# Side-chain choices for a minibinder against a YCII-related protein

How can a small binder cover a surface where oily side chains lie among charged and polar ones? Burying hydrocarbon is generally favorable, but a polar group stripped of water needs a new partner. That is the problem posed by a largely helical site on this target, a YCII-related domain-containing protein from the Terrabacteria group.

Target sequence: MPDRLESRKVIQDFGRPVGLTLYVVTSVAQGLDAVQAHIEDHLGYLRELEDRGVLFAAGPLWTDDGDYFEGDGLLIYRAGSVVEAQAIADADPMHTSGARTYRIRPWFVHDGTIANRLS

Starting minibinder, 63 residues: SEEERRALLRELARLERSYRRAEEKLAAAEGAGDRTGISQASMEKSIIAGIYDRTLERLRAVS

Computed backbone of the complex, before any changes:
Amino acid sequence: MPDRLESRKVIQDFGRPVGLTLYVVTSVAQGLDAVQAHIEDHLGYLRELEDRGVLFAAGPLWTDDGDYFEGDGLLIYRAGSVVEAQAIADADPMHTSGARTYRIRPWFVHDGTIANRLS
Amino acid sequence: SEEERRALLRELARLERSYRRAEEKLAAAEGAGDRTGISQASMEKSIIAGIYDRTLERLRAVS
């Protein structure tokens, strides 16, 4: 039996509205040459997402020590479902080209300064 | 090898063209007051410059 709880029961609110679920995309580069080849189209796509109110945040990820860029990115979407968020990630030129591969995870924003402004 | 050296030289030429395109985009964005465009073009330039330097290092290693 997997050691897990249903997400909706973890966030079941005792008298307050459902908070905001965002979709966190960790995007791993296949190499800097591939990233460079597609970065222009990728940034244009991000601009389109931002104009539609879909892009919560995006930017390059550094190596764990913070000192190097290996082509990786982090993107965070506002979307109504996992299926919608996956479609948004699938349409990114970095992902359609294979220059980056991604993992997407729903993230419920519960705590922090920004969480108080999202409710 | 000579084949590898020629491929690296072609890559350097390609990167130079990409850098000039990014410079043109930066100038256009600056002229338009397009803050997002400025930031995007600046990022492109930085990435291209880094790859160019890396490609030069690889060329020296095989020359």

All structures and changes in binding described here are computed, and none has been checked by experiment. Each candidate makes one substitution in the parent sequence, meaning the best binder so far.

## Arg54→Met

Relative to the parent sequence, would Arg54→Met be expected to raise or lower binding?

Result: Lower it, most likely. This position in the binder's second helix trades a positive charge for a flexible, nonpolar side chain. Neither version can be placed reliably on the target, so no contact explains the decline.

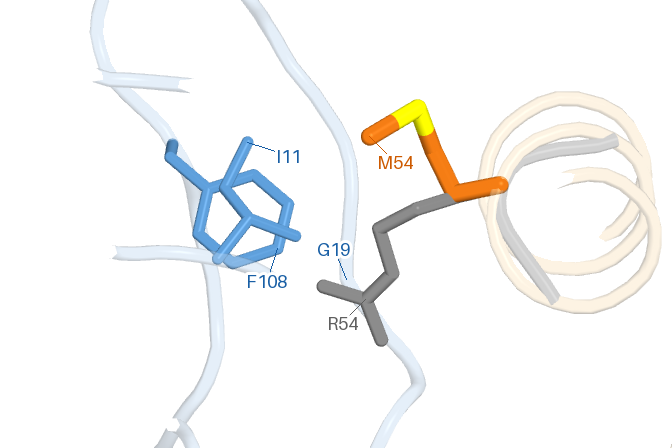
Arg54→Met near target Ile11, Gly19 and Phe108, with the old binder laid onto the new pose, the old side chain gray, the new one orange and target residues blue. Only one of the repeated predictions is pictured each time, with dashes for its possible hydrogen bonds; the text counts only contacts that most of the models share.

## Asp34→Gln

Does Asp34→Gln help, hurt or make no difference?

Result: It is predicted to hurt. A longer, neutral amide replaces an acid in the binder's loop. The binding geometry is uncertain both before and after, leaving the cause open.

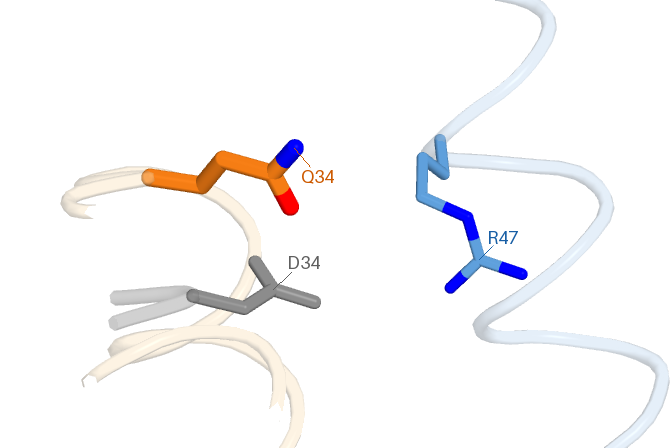
Asp34→Gln beside target Arg47.

## Asp34→Ala

Is Asp34→Ala positive, negative or null for affinity?

Result: Negative, the prediction says. Again there is no dependable model of the complex. Both replacements at this loop position remove a negative charge, which suggests that the charge is useful, and Asp34 stays.

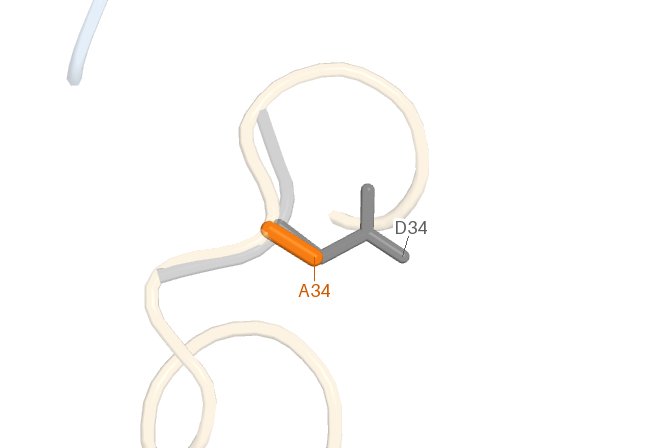
Asp34→Ala, with the old binder laid onto the new pose and no target residue near enough to draw.

## Ile51→Val

Say we put Ile51→Val into the binder. Gain, loss or no real change in binding?

Result: A predicted gain. With isoleucine the binder has no well-defined placement, whereas valine, in the second helix, rests against target Leu32 and Gln36. Valine is also branched and nonpolar but is one carbon smaller, so it may let the helix settle more easily. The substitution is carried forward.

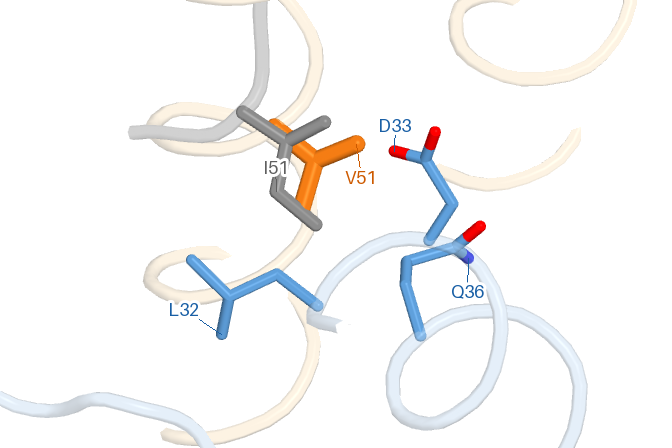
Ile51→Val with target Leu32, Asp33 and Gln36.

## Ile48→Thr

Is Ile48→Thr expected to increase affinity for the target?

Result: Yes, a large increase is expected. Isoleucine in the second helix only leans on target Gln36, while threonine keeps that contact and adds a hydrogen bond. Its hydroxyl probably supplies the polar partner that a hydrocarbon cannot offer an amide. Thr48 joins the parent sequence.

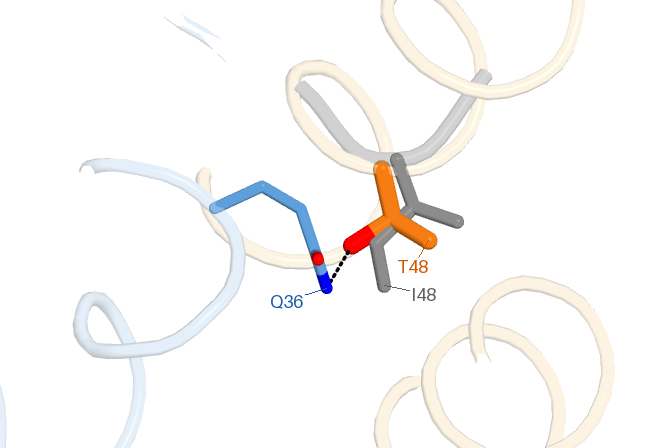
Ile48→Thr beside target Gln36.

## Arg21→Tyr

Would Arg21→Tyr be expected to raise or lower binding?

Result: Lower it sharply, by prediction. Arginine in the binder's first helix lies against target Glu40 and forms a salt bridge with it. With tyrosine the binder has no reliable placement, plausibly because a neutral ring cannot replace that charge pairing.

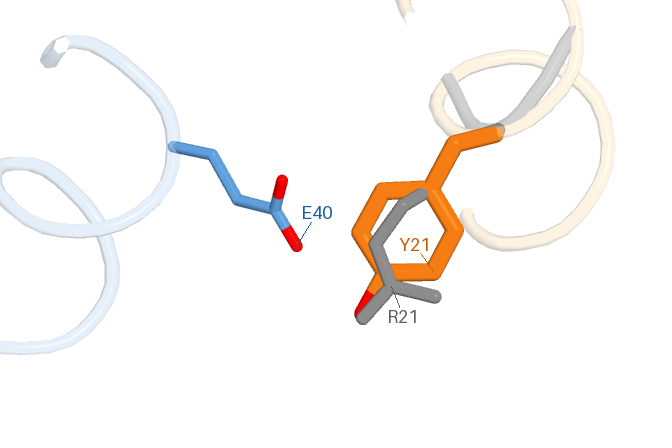
Arg21→Tyr near target Glu40, with the candidate laid onto the parent's pose.

## Arg21→Glu

Rate Arg21→Glu: helps, hurts or neutral?

Result: It hurts predicted binding. The salt bridge to target Glu40 gives way to two neighboring negative charges. Binder Met43 picks up contact with target Leu43, but binder Thr48 loses its packing against target Gln36. Both replacements point to a need for positive charge here, although the contacts do not explain why tyrosine fares worse. Arg21 stays.

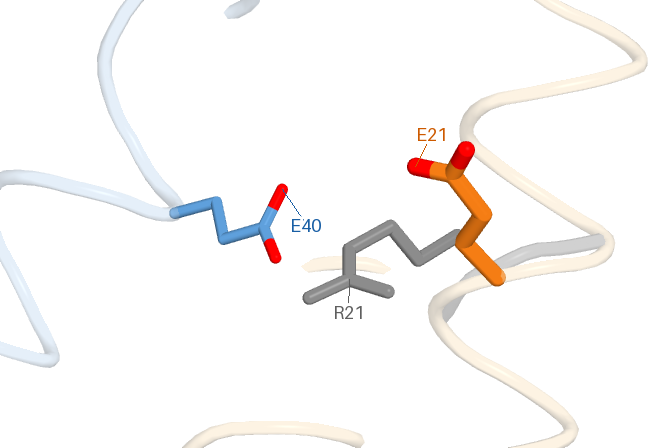
Arg21→Glu beside target Glu40.

## Arg54→Asp

Rate Arg54→Asp as positive, negative or null for affinity.

Result: Strongly negative, as computed. In the current parent sequence, arginine lies against target Leu32; with aspartate, the arrangement of the complex becomes uncertain. Since methionine also fares poorly, arginine's reach and positive charge may both matter, and it is retained.

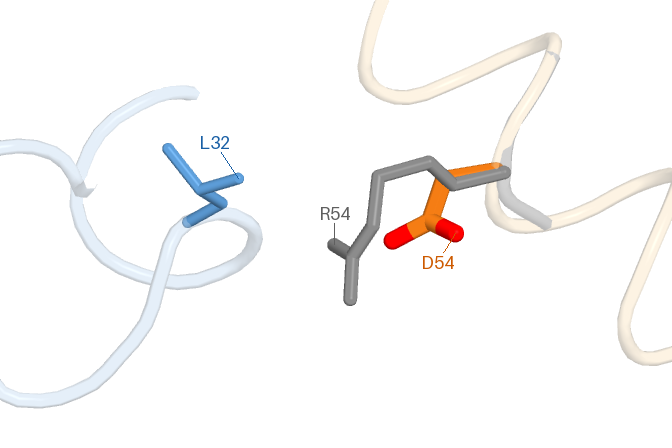
Arg54→Asp near target Leu32, with the candidate laid onto the parent's pose.

## Met43→Phe

Suppose the binder carries Met43→Phe. Gain, loss or no real change?

Result: A gain in modelled binding. From the second helix, methionine touches target Pro60, while phenylalanine reaches target Ile39 and Phe69 as well. The broad, rigid ring seems to cover this hydrophobic patch more fully than a thin, flexible chain. Phe43 is carried forward.

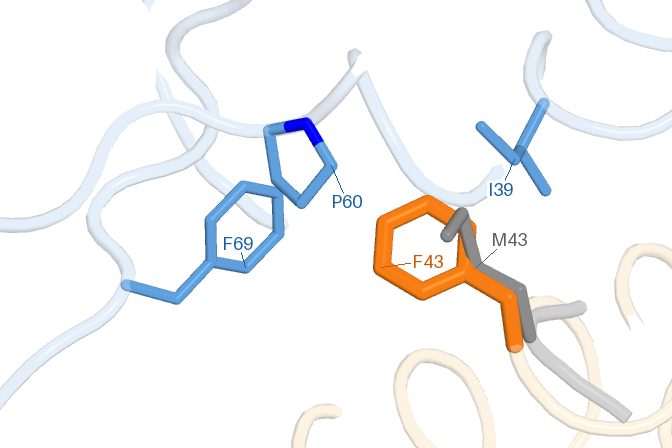
Met43→Phe among target Ile39, Pro60 and Phe69.

## Glu44→Arg

Should Glu44→Arg increase the binder's affinity?

Result: No; a decrease is expected. Glutamate in the second helix sits against target Glu40 despite their like charges. Arginine makes a salt bridge there and touches target Ile39, while binder Ser18 gains a hydrogen bond to target Gln36. However, binder Lys25 loses its packing against target Glu40. Perhaps another cation crowds an acid already served by binder Arg21 and Lys25. Glu44 stays.

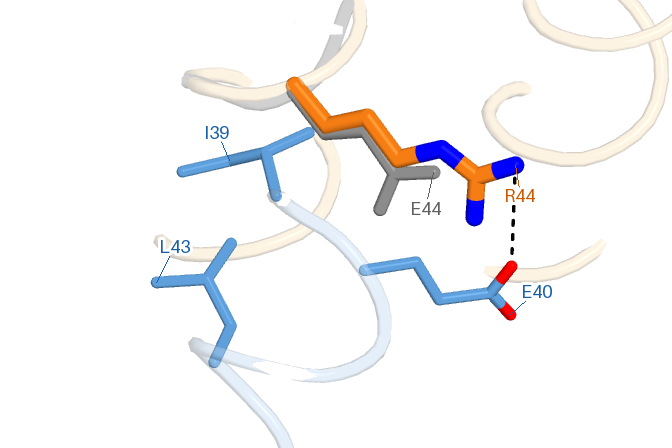
Glu44→Arg with target Ile39, Glu40 and Leu43.

## Ile47→Leu

Compared with the parent sequence, would Ile47→Leu raise or lower binding?

Result: Neither; predicted binding is about the same. Isoleucine in the second helix contacts target Gln36 and Phe69, whereas leucine contacts target Val35, Gln36 and Ile39. Binder Glu44 also comes to touch target Ile39. The isomers appear to offer comparable packing, and Ile47 is kept.

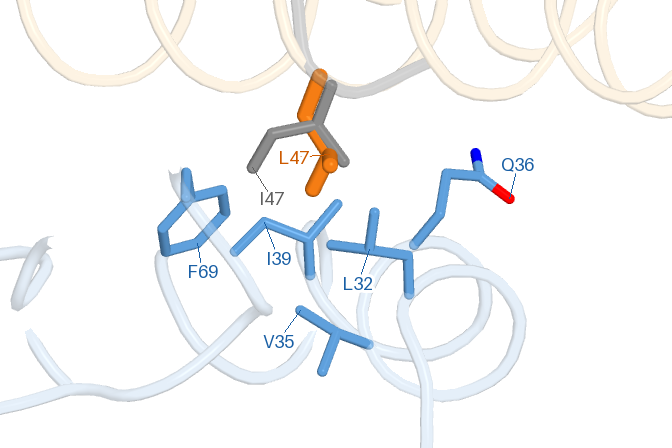
Ile47→Leu among target Leu32, Val35, Gln36, Ile39 and Phe69.

## Gln40→Phe

Is Gln40→Phe helpful, harmful or neutral?

Result: Helpful, by prediction. Glutamine in the binder's second helix touches target Leu43 and hydrogen-bonds to its backbone. Phenylalanine gives up that bond but lies across target Leu43, Leu46 and Arg47. The wider nonpolar contact probably outweighs the lost bond, and Phe40 enters the parent sequence.

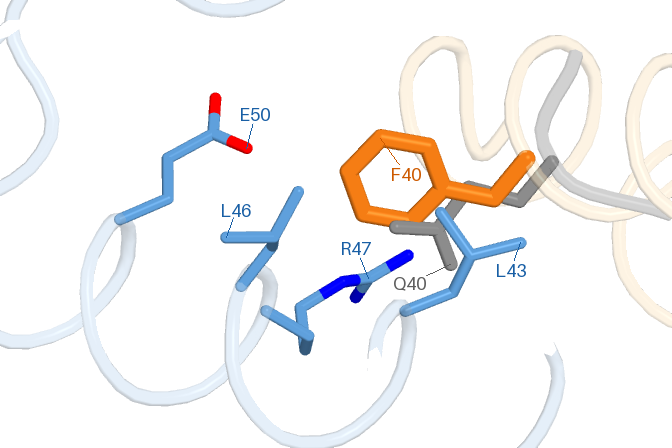
Gln40→Phe with target Leu43, Leu46, Arg47 and Glu50.

## Thr36→Leu

For affinity, is Thr36→Leu positive, negative or null?

Result: Roughly null, as modelled. Threonine, early in the second helix, touches target Arg47 and hydrogen-bonds to target Glu50. Leucine touches both without the bond, so added packing may offset the polar loss. Thr36 remains.

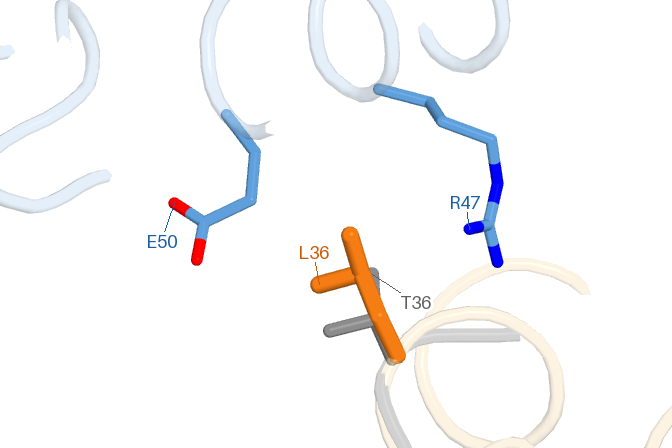
Thr36→Leu beside target Arg47 and Glu50.

## Lys25→Gln

Say we introduce Lys25→Gln. Gain, loss or no real change in binding?

Result: A large predicted loss. Lysine in the first helix forms a salt bridge with target Glu40, and the glutamine candidate cannot be positioned with confidence. A neutral amide is apparently a poor stand-in for the charge, and Lys25 is kept.

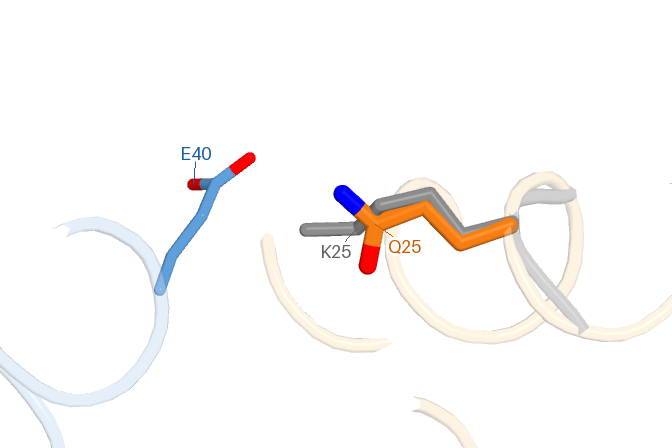
Lys25→Gln near target Glu40, with the candidate laid onto the parent's pose.

## Glu44→Leu

Is Glu44→Leu expected to increase affinity?

Result: No; affinity is expected to fall. Leucine still touches target Glu40 and removes the like-charge pairing. Binder Ser18 gains a hydrogen bond to target Gln36, but binder Thr36 loses its bond to target Glu50. Both replacements of Glu44 alter contacts elsewhere, so they may shift how the binder sits, though the cause is unclear. The parent sequence stands.

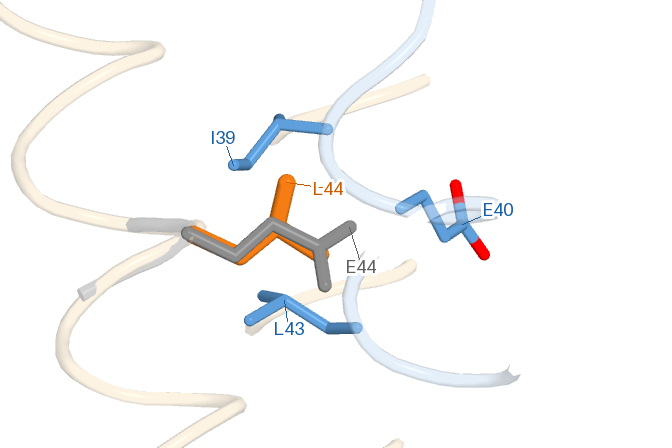
Glu44→Leu with target Ile39, Glu40 and Leu43.

## Phe40→Val

Would Phe40→Val be expected to raise or lower binding?

Result: It is expected to lower it greatly. Phenylalanine spans target Leu43, Leu46 and Arg47, of which valine reaches only Leu43. Binder Thr36 also loses its hydrogen bond to target Glu50, and binder Phe43 its contact with target Ile39. Hydrophobicity without reach seems insufficient here, and Phe40 stays.

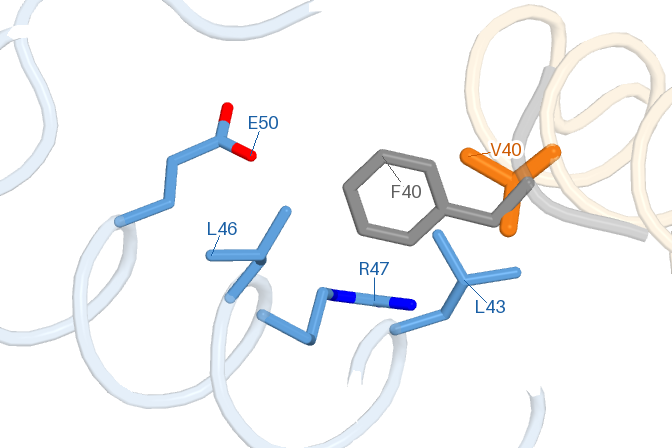
Phe40→Val with target Leu43, Leu46, Arg47 and Glu50.

## The resulting design

The best design overall combines Ile51→Val, Ile48→Thr, Met43→Phe and Gln40→Phe. It is predicted to bind far better than the starting design, and its interface is modelled with confidence.

Final sequence: SEEERRALLRELARLERSYRRAEEKLAAAEGAGDRTGISFASFEKSITAGVYDRTLERLRAVS

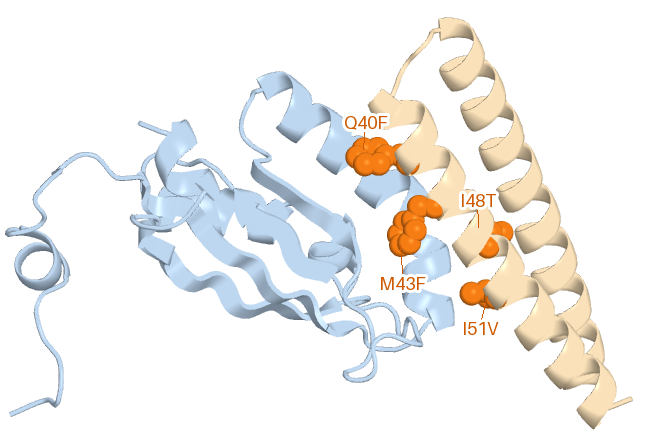
The whole final complex, with the target pale blue, the binder pale orange and side chains that differ from the start as orange spheres.

## What this target wants from a binder

The predictions favor aromatic rings on the binder's second helix: Phe40 over target Leu43, Leu46 and Arg47, and Phe43 over target Ile39, Pro60 and Phe69. Around target Gln36 they favor smaller binder side chains, with Thr48 providing a hydrogen bond and Val51 compact packing. Binder positions 36 and 47 are more forgiving, each accepting leucine with little predicted change.

They also favor complementary charges around this core, especially binder Arg21 and Lys25 facing target Glu40. In the final model, binder Asp34 pairs with target Arg47, and binder Arg54 lies against target Leu32. Binder Arg14 and Leu15 meet target Gln36, and binder Arg58 pairs with target Asp33, although no candidate tests these positions.

The changes to avoid, by these predictions, are removing the charges at binder positions 21, 25, 34 and 54, and shrinking Phe40. Binder Glu44 is also preferred to arginine or leucine despite its acidic neighbor, so an apparent local repair has to be judged across the whole interface.